A phenylalanine on one helix of the target, TnpV protein from Blautia, lay near the middle of the site, with small alanines further along the same helix and several arginines toward the edge. The binder was a nanobody of 124 residues. Every structure here was modelled, and every effect on binding came from calculation rather than experiment.

Target sequence: MEEEKKKCYYRSMGNKRGFERAAGLEADRRLMESYYPRRAGLLKALVTDECDRLEYEGSFIYDEYPDRRNIERICREISSQAREYPELQAMEKKEEGEAELLDEFIGALFCQEIHQRRCMRKLLR

Starting nanobody: QVQLVESGGGLVQAGGSLRLSCAASGRPHREIVQGWFRQAPGKEREFVAAIYMAPQMEYYADSVKGRFTISRDNAKNTVYLQMNSLKPEDTAVYYCAARNMSAKEMEKQIFRYWGQGTQVTVSS

Predicted complex (target, then binder):
Amino acid sequence: MEEEKKKCYYRSMGNKRGFERAAGLEADRRLMESYYPRRAGLLKALVTDECDRLEYEGSFIYDEYPDRRNIERICREISSQAREYPELQAMEKKEEGEAELLDEFIGALFCQEIHQRRCMRKLLR
Amino acid sequence: QVQLVESGGGLVQAGGSLRLSCAASGRPHREIVQGWFRQAPGKEREFVAAIYMAPQMEYYADSVKGRFTISRDNAKNTVYLQMNSLKPEDTAVYYCAARNMSAKEMEKQIFRYWGQGTQVTVSS
Repeated sequence: MEEEKKKCYYRSMGNKRGFERAAGLEADRRLMESYYPRRAGLLKALVTDECDRLEYEGSFIYDEYPDRRNIERICREISSQAREYPELQAMEKKEEGEAELLDEFIGALFCQEIHQRRCMRKLLR
Repeated sequence: QVQLVESGGGLVQAGGSLRLSCAASGRPHREIVQGWFRQAPGKEREFVAAIYMAPQMEYYADSVKGRFTISRDNAKNTVYLQMNSLKPEDTAVYYCAARNMSAKEMEKQIFRYWGQGTQVTVSS
């Protein structure tokens, strides 16, 4: 059964190695994310949810040169959502530095997530 | 645990159309890939179509390319199979399948979860 499912996939899909690699890499990435500290895991979930809403034909996340203004807009939306969670409010600036850390972390996680999706897309082509 | 529920099967004349739906429930519900397989009486289960979720990419068996379209609605957590220009040869039980969690790299099956199946019958 496993061997025949593999033969069926390979014959029908055309890019079996890319498909297998992408699925395996995504599975391993999800395993690593399960090890995230609690607050990092929460932020990652918020970033992932927003990127899922951006997963459609013509989305800017797949532009050759995504517009920085779009990236900044999405990060602001994620930051607004994050501020509703008590766990993340400790990262919010009561003075100048704290809010900056939350926003910087969101920006890094968002850019890493879209980079990952762009890489996987190349494997799946 | 993930539960997959198919719907939309039935009887249709050759040349007709049907849309199958596969609703996924359970936690976590984010699938890496979802797909459709079919099995006619006395035959082996065969691949029909799959959708990789992020990035979104679609795959089809040669026998259905141009006639079937796989798609998804993330808001409803549902994957669809639009089947057009149906032929008697498309008659089968159609199964939804998915993979949504990391398995050890030694696991050989891409699809871990399967629905109960929905019957599609195409008359001449």

Residues are numbered sequentially along each chain, not by an antibody scheme. In the starting model, the nanobody's Val33, Tyr52, Tyr59 and Ile110 surrounded that phenylalanine, the target's Phe19, while framework residues Phe37 and Phe47 met the target's Tyr9. This served as the first working design.

## Mutant 1: positions 52 and 99

With aspartate in place of Tyr52 in CDR2 and serine in place of Arg99 in CDR3, predicted binding was far weaker. Tyr52 had rested against the target's Phe19, Ala22, Ala23 and Leu124 and hydrogen-bonded to the backbone of Ala22, whereas Arg99 only grazed the target's Ala27. The mutant could not be placed reliably. A short, charged side chain probably suited that nonpolar patch poorly, though the two edits were not separated.

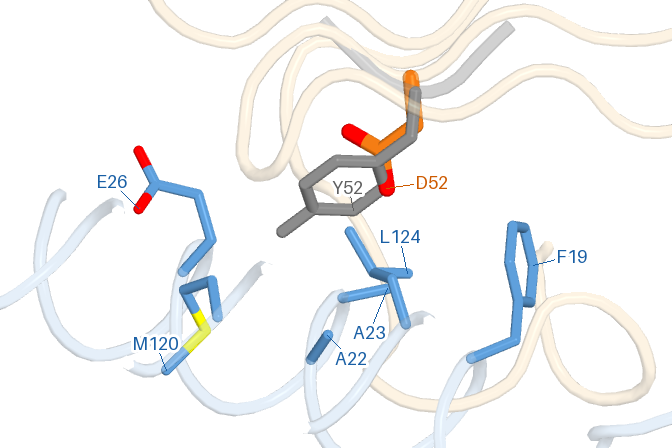
Aspartate (orange) in place of Tyr52 (gray), laid onto the earlier pose, with the target's Phe19, Ala22, Ala23 and Leu124 in blue. Throughout, dashed lines are the polar contacts of just the one model drawn; the discussion ignores those that don't recur across predictions.

## Mutant 2: position 30

Tyrosine in place of Arg30 in CDR1 was computed to be unfavorable. The arginine had formed a salt bridge with the target's Asp52 and a backbone hydrogen bond to the target's own Arg30, but it also sat near the like charges of that residue and Arg117. No dependable pose emerged for the tyrosine. A rigid, uncharged ring may have fitted this charged edge less well than a flexible basic chain.

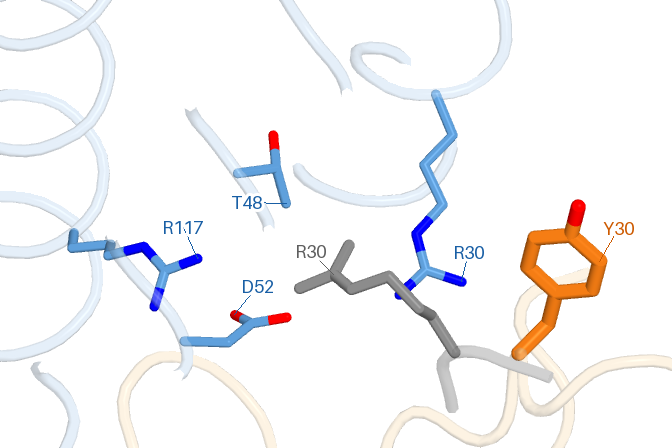
Tyrosine in place of the nanobody's Arg30, near the target's Arg30, Asp52 and Arg117.

## Mutant 3: positions 32 and 102

Predicted affinity fell with asparagine in place of Ile32 in CDR1 and glycine in place of Ser102 in CDR3. Ile32 had lain along the target helix across Ala23, Glu26, Ala27 and Arg30, while Ser102 just brushed Ala27. The new complex was too uncertain to read. A polar amide would plausibly cover two alanines less well than isoleucine, and glycine may also have loosened CDR3.

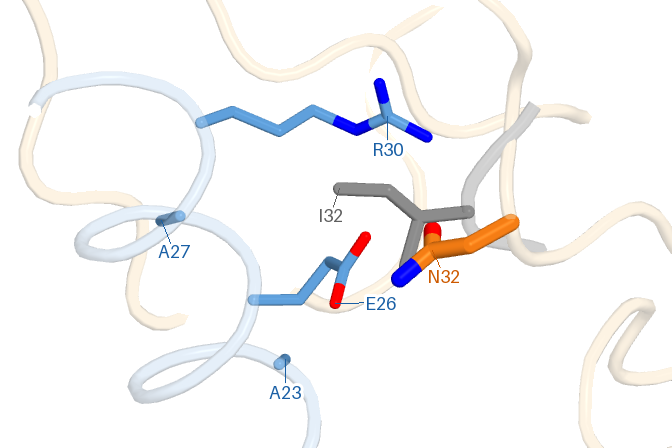
Asparagine in place of Ile32, beside the target's Ala23, Glu26, Ala27 and Arg30.

## Mutant 4: position 55

The mutant with tryptophan in place of Pro55 in CDR2 was expected to be a much weaker binder. Proline had nestled among the target's Tyr62, Arg117, Met120, Arg121 and Leu124, and the model found no convincing arrangement for its replacement. This edit stood alone, so the loss belonged to position 55. The likely reasons were the bulk of the indole and the loss of proline's restraint on the loop.

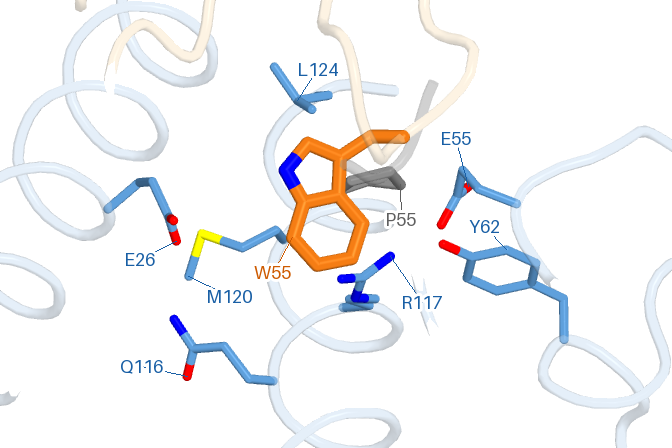
Tryptophan in place of Pro55, laid onto the earlier pose near the target's Tyr62, Arg117, Met120 and Leu124.

## Mutant 5: positions 32 and 55

Glycine in place of Ile32, together with leucine in place of Pro55, was expected to reduce affinity sharply. Again no trustworthy pose resulted. Glycine left no side chain to cover the target's Ala23 and Ala27, and leucine, although nonpolar, lacked the compact ring that had sat against Met120 and Leu124. Either edit could have been responsible.

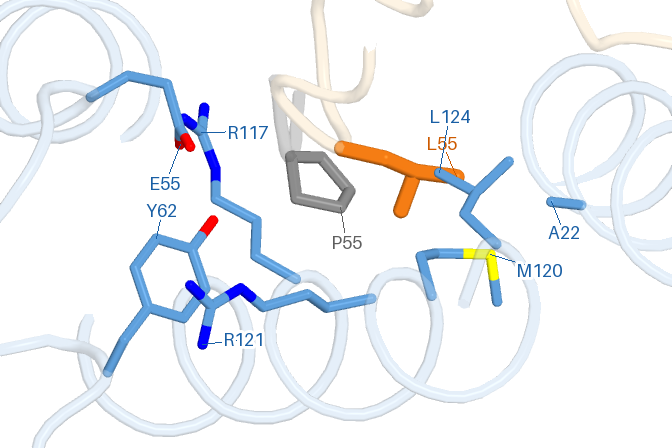
Leucine in place of Pro55, laid onto the earlier pose among the target's Tyr62, Arg117, Met120, Arg121 and Leu124.

## Mutant 6: positions 52 and 55

With tryptophan in place of Tyr52 and valine in place of Pro55, predicted affinity fell steeply. Both original residues had touched the target's Leu124, and the mutant's position remained unresolved. Since both replacements were hydrophobic, the result suggested that shape mattered here as well as nonpolar character.

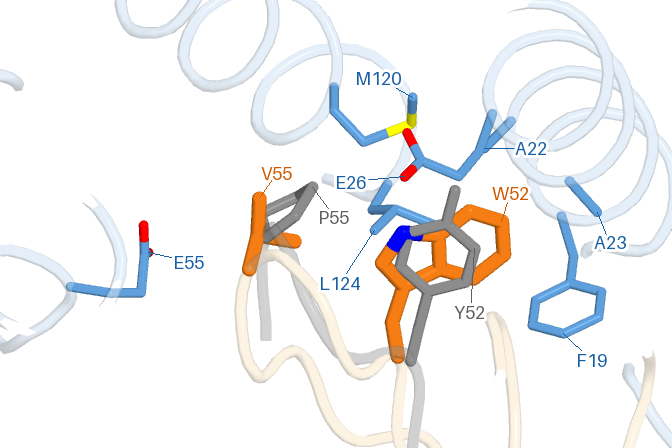
Tryptophan in place of Tyr52 and valine in place of Pro55, with the target's Phe19, Ala22, Met120 and Leu124.

## Mutant 7: positions 50, 52 and 108

Valine in place of Ala50 and aspartate in place of Tyr52 in CDR2, with asparagine in place of Lys108 in CDR3, were computed to be strongly unfavorable. Neither Ala50 nor Lys108 had made a lasting contact, and the mutant gave no reliable pose. Suspicion therefore fell on the edit shared with mutant 1, which removed the ring from the target's Phe19 patch. The starting nanobody remained the working design.

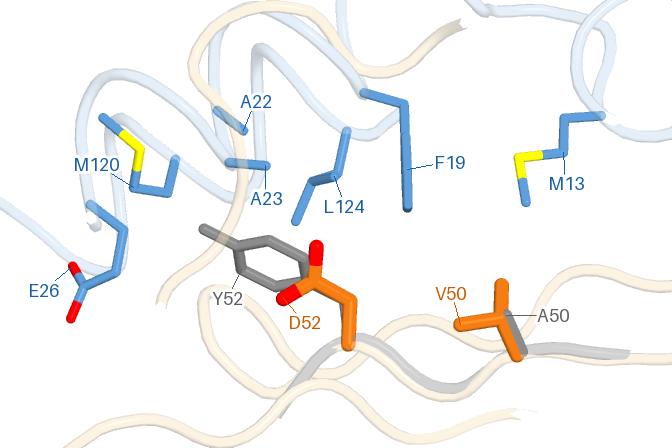
Aspartate in place of Tyr52 and valine in place of Ala50, laid onto the earlier pose near the target's Met13, Phe19 and Leu124.

## Mutant 8: positions 57 and 101

With valine in place of Met57 in CDR2 and aspartate in place of Met101 in CDR3, predicted binding was stronger. Met57 had reached the target's Leu124 and Arg125, and the shorter valine kept only Leu124. Met101 had made no steady contact, but the aspartate lay against the target's Arg30, where a negative charge was a plausible match. The nanobody's Ile110 also picked up the target's Tyr10. Neither edit could be credited alone, and both entered the working design.

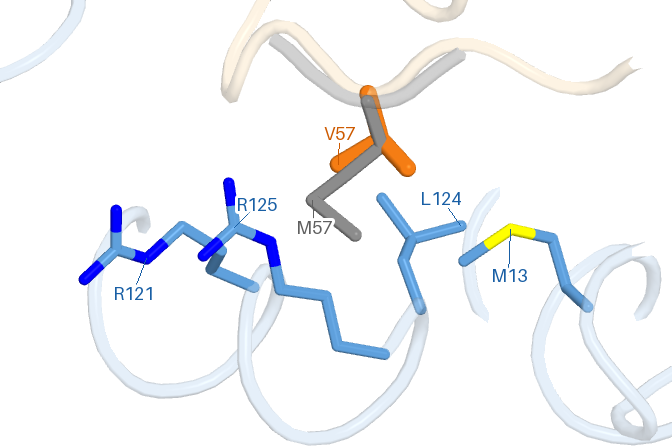
Valine in place of Met57, near the target's Leu124 and Arg125.

## Mutant 9: position 52

Phenylalanine in place of Tyr52 was expected to enhance affinity. In the working design, the tyrosine had touched the target's Ala22, Ala23 and Leu124 and hydrogen-bonded to the Ala22 backbone. Phenylalanine gave up that bond, kept the packing and added Phe19 and Met120. Elsewhere, framework Trp114 met the target's Tyr9. Without the hydroxyl, the ring apparently settled better into this nonpolar patch, and the edit was carried forward.

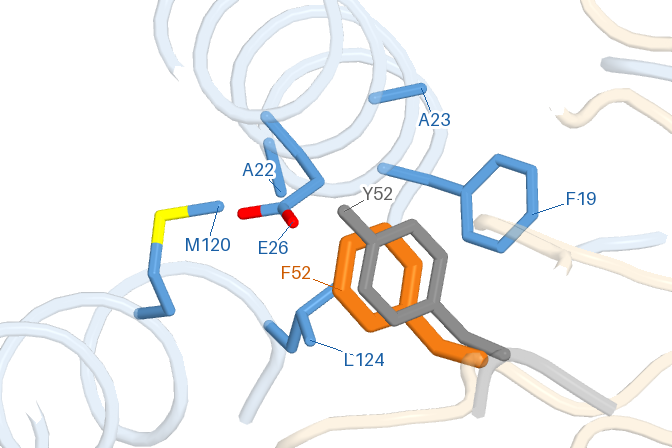
Phenylalanine in place of Tyr52, among the target's Phe19, Ala22, Ala23, Met120 and Leu124.

## Mutant 10: positions 33, 59 and 102

Predicted affinity rose with isoleucine in place of Val33 in CDR1, glutamine in place of Tyr59 in CDR2 and alanine in place of Ser102 in CDR3. Isoleucine stayed on the target's Phe19, as valine had. Tyr59 had touched Phe19 and hydrogen-bonded to the backbone of Leu124. Glutamine kept Phe19 but turned to the target loop of Met13, Gly14 and Asn15, bonding to the backbone of the last two, a natural role for an amide.

Ala102 packed against the target's Leu31, which serine had only skimmed. The nanobody's Phe47 also gained a backbone-to-backbone hydrogen bond with the target's Tyr9, and its Phe111 reached Tyr10. All three edits joined the working design, their separate contributions unknown.

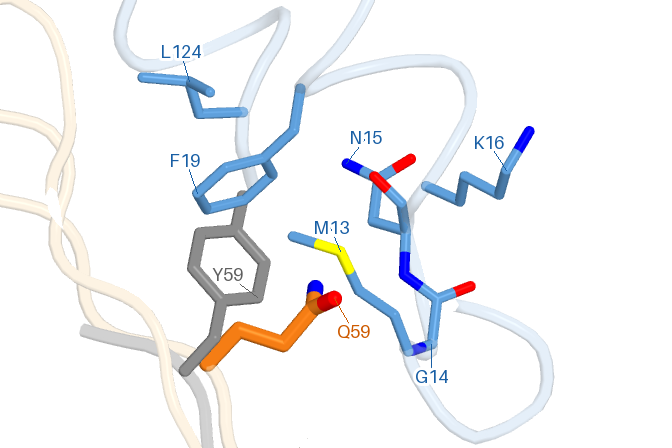
Glutamine in place of Tyr59, beside the target's Met13, Gly14, Asn15 and Phe19.

## Mutant 11: positions 30 and 31

The mutant with lysine in place of Arg30 and isoleucine in place of Glu31, both in CDR1, was expected to be a stronger binder. By this stage the arginine had salt bridges to the target's Glu26 and Asp52, still near the target's Arg30 and Arg117. Both old residues had made backbone hydrogen bonds to the target's Arg30, which their replacements hardly touched.

That target arginine also lost contact with the nanobody's Ile32, but it gained a backbone hydrogen bond from His29 and a salt bridge with Asp101. This new pairing, along with less crowding of positive charges, may have outweighed the lost bridges. Both edits were kept.

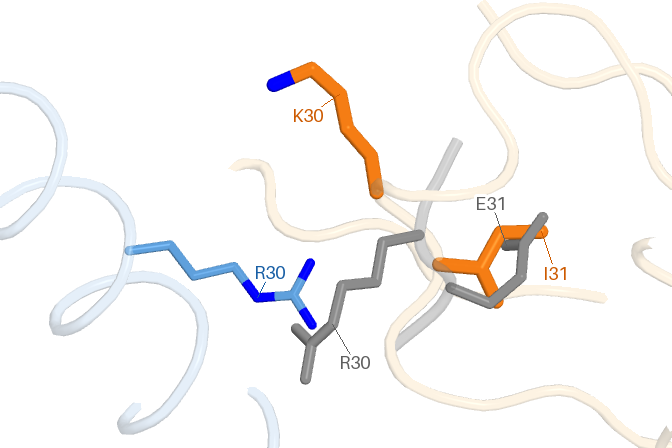
Lysine in place of Arg30 and isoleucine in place of Glu31, with the old binder laid onto the new pose beside the target's Arg30.

## Mutant 12: positions 31 and 52

Valine in place of Ile31, combined with leucine in place of Phe52, made predicted binding much weaker. Position 31 lost only a marginal contact with the target's Arg30. Leucine, however, held just Phe19, letting go of Ala22, Ala23, Met120 and Leu124. The nanobody shifted, and although its Lys30 found salt bridges to the target's Asp49 and Asp52, its framework lost contacts with Cys8 and Tyr10. Leucine was probably too small to span the patch, though it was not tested alone.

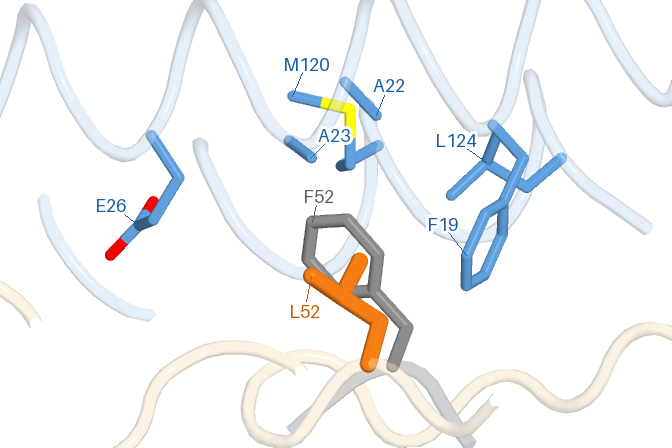
Leucine in place of Phe52, with the target's Phe19, Ala22, Ala23, Met120 and Leu124.

## Mutant 13: position 33

Arginine in place of Ile33 was computed to be highly unfavorable. Isoleucine had leaned on the target's Phe19, but arginine found no stable partner. The pose moved, pulling the nanobody's Ile32 off Ala23 and Ala27 and breaking the bond from His29 to the target's Arg30. A long, charged chain seemed ill suited to a spot that had accepted both valine and isoleucine.

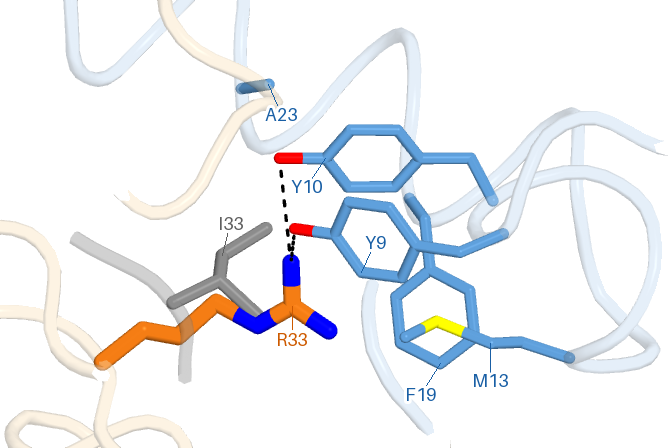
Arginine in place of Ile33, near the target's Met13, Phe19 and Ala23.

## Mutant 14: position 111

With tyrosine in place of Phe111 in CDR3, predicted affinity fell. Phenylalanine had packed against the target's Tyr10, and tyrosine did not hold that contact. The nanobody moved, its Phe47 gaining the target's Gly14 and its Val57 gaining Phe19, while Phe37 left Tyr9 and Tyr10 and Glu44 left Cys8. The added hydroxyl may have been hard to accommodate in this aromatic cluster.

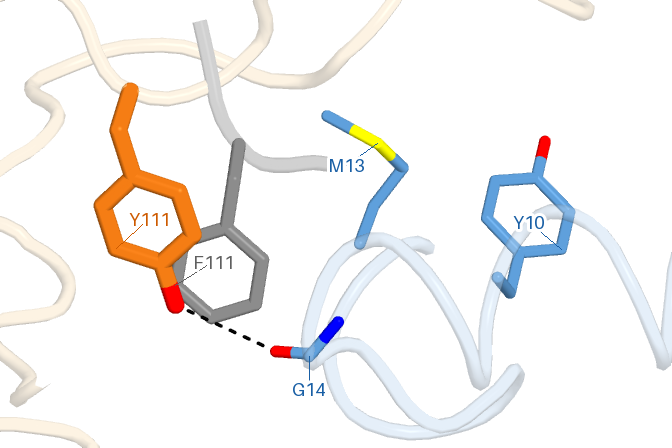
Tyrosine in place of Phe111, near the target's Tyr10, Met13 and Gly14.

## Mutant 15: positions 31, 54 and 55

Asparagine in place of Ile31 in CDR1, with glycine in place of Ala54 and phenylalanine in place of Pro55 in CDR2, was expected to reduce affinity greatly. Where the old residues had made only glancing contacts, Asn31 and Gly54 formed backbone hydrogen bonds to the target's Arg30 and Arg117, respectively. Phe55 kept proline's contacts with Arg117 and Met120 but lost Arg121 and Leu124. The nanobody's Phe52 also left Met120, and Gln59 lost both bonds to the target loop. The larger ring may have displaced CDR2, though glycine's flexibility could have contributed.

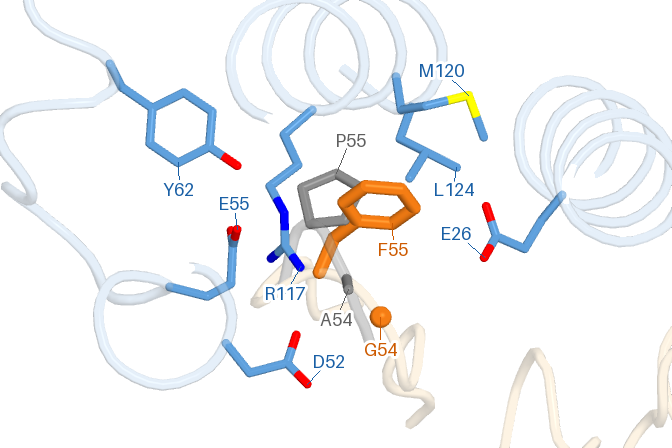
Phenylalanine in place of Pro55 and glycine in place of Ala54, near the target's Arg117, Met120 and Leu124.

## Mutant 16: positions 55 and 59

With tryptophan in place of Pro55 and methionine in place of Gln59, predicted binding was far weaker. No credible pose was found. Proline had sat against the target's Arg117, Met120, Arg121 and Leu124, and tryptophan there had already been computed to be very unfavorable alone. Methionine, moreover, had no amide to reproduce glutamine's bonds to the backbone of Gly14 and Asn15.

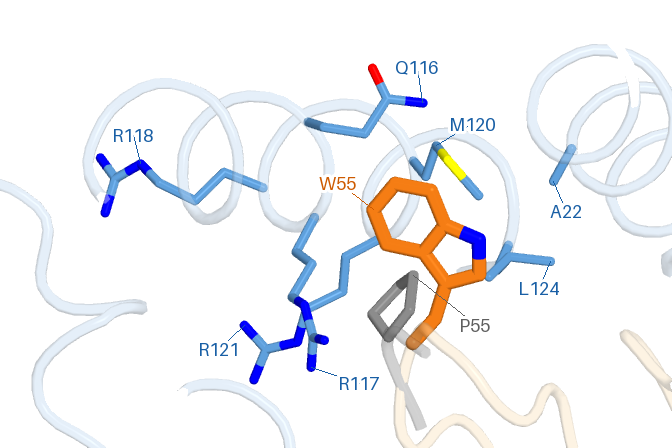
Tryptophan in place of Pro55, laid onto the earlier pose near the target's Arg117, Met120, Arg121 and Leu124.

## What the predictions favored

The best design overall was mutant 11, which carried Lys30, Ile31, Ile33, Phe52, Val57, Gln59, Asp101 and Ala102 as its edits. Its interface was modelled with confidence, and it was expected to be a much stronger binder than the starting nanobody.

Final nanobody: QVQLVESGGGLVQAGGSLRLSCAASGRPHKIIIQGWFRQAPGKEREFVAAIFMAPQVEQYADSVKGRFTISRDNAKNTVYLQMNSLKPEDTAVYYCAARNDAAKEMEKQIFRYWGQGTQVTVSS

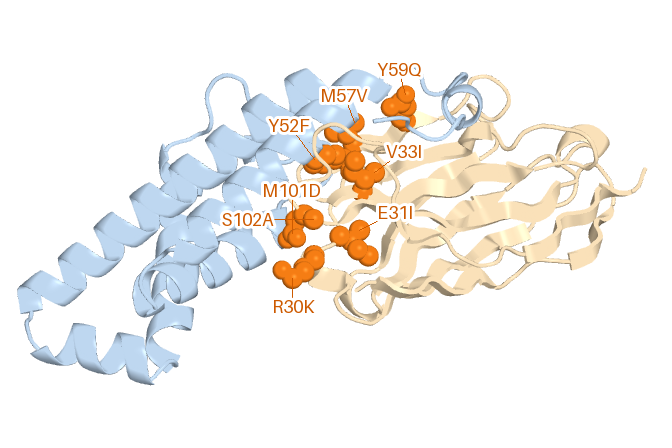
The whole final complex, with the target in pale blue, the nanobody in pale orange and side chains that differ from the start as orange spheres.

The predictions favored a closely fitted, nonpolar center. That meant phenylalanine at nanobody position 52 spanning the target's Phe19, Ala22, Ala23, Met120 and Leu124, a branched aliphatic residue at 33 on Phe19, and isoleucine at 32 along the helix. Proline at 55 suited the helix bearing Arg117 and Leu124, and every mutant that replaced it had far weaker predicted binding. On the other flank, Phe111 and framework Phe37, Phe47 and Trp114 engaged the target's Tyr9 and Tyr10.

Polar side chains were favored where they had a specific partner, with glutamine at 59 meeting the backbone of the target's Gly14 and Asn15, and aspartate at 101 meeting its Arg30, although each arrived alongside other edits. The predictions argued against charge at 33 or 52, bulk at 55, tyrosine at 30, and a hydroxyl on the ring at 52 or 111. New salt bridges and hydrogen bonds at the rim did not rescue predicted affinity when the central packing was lost.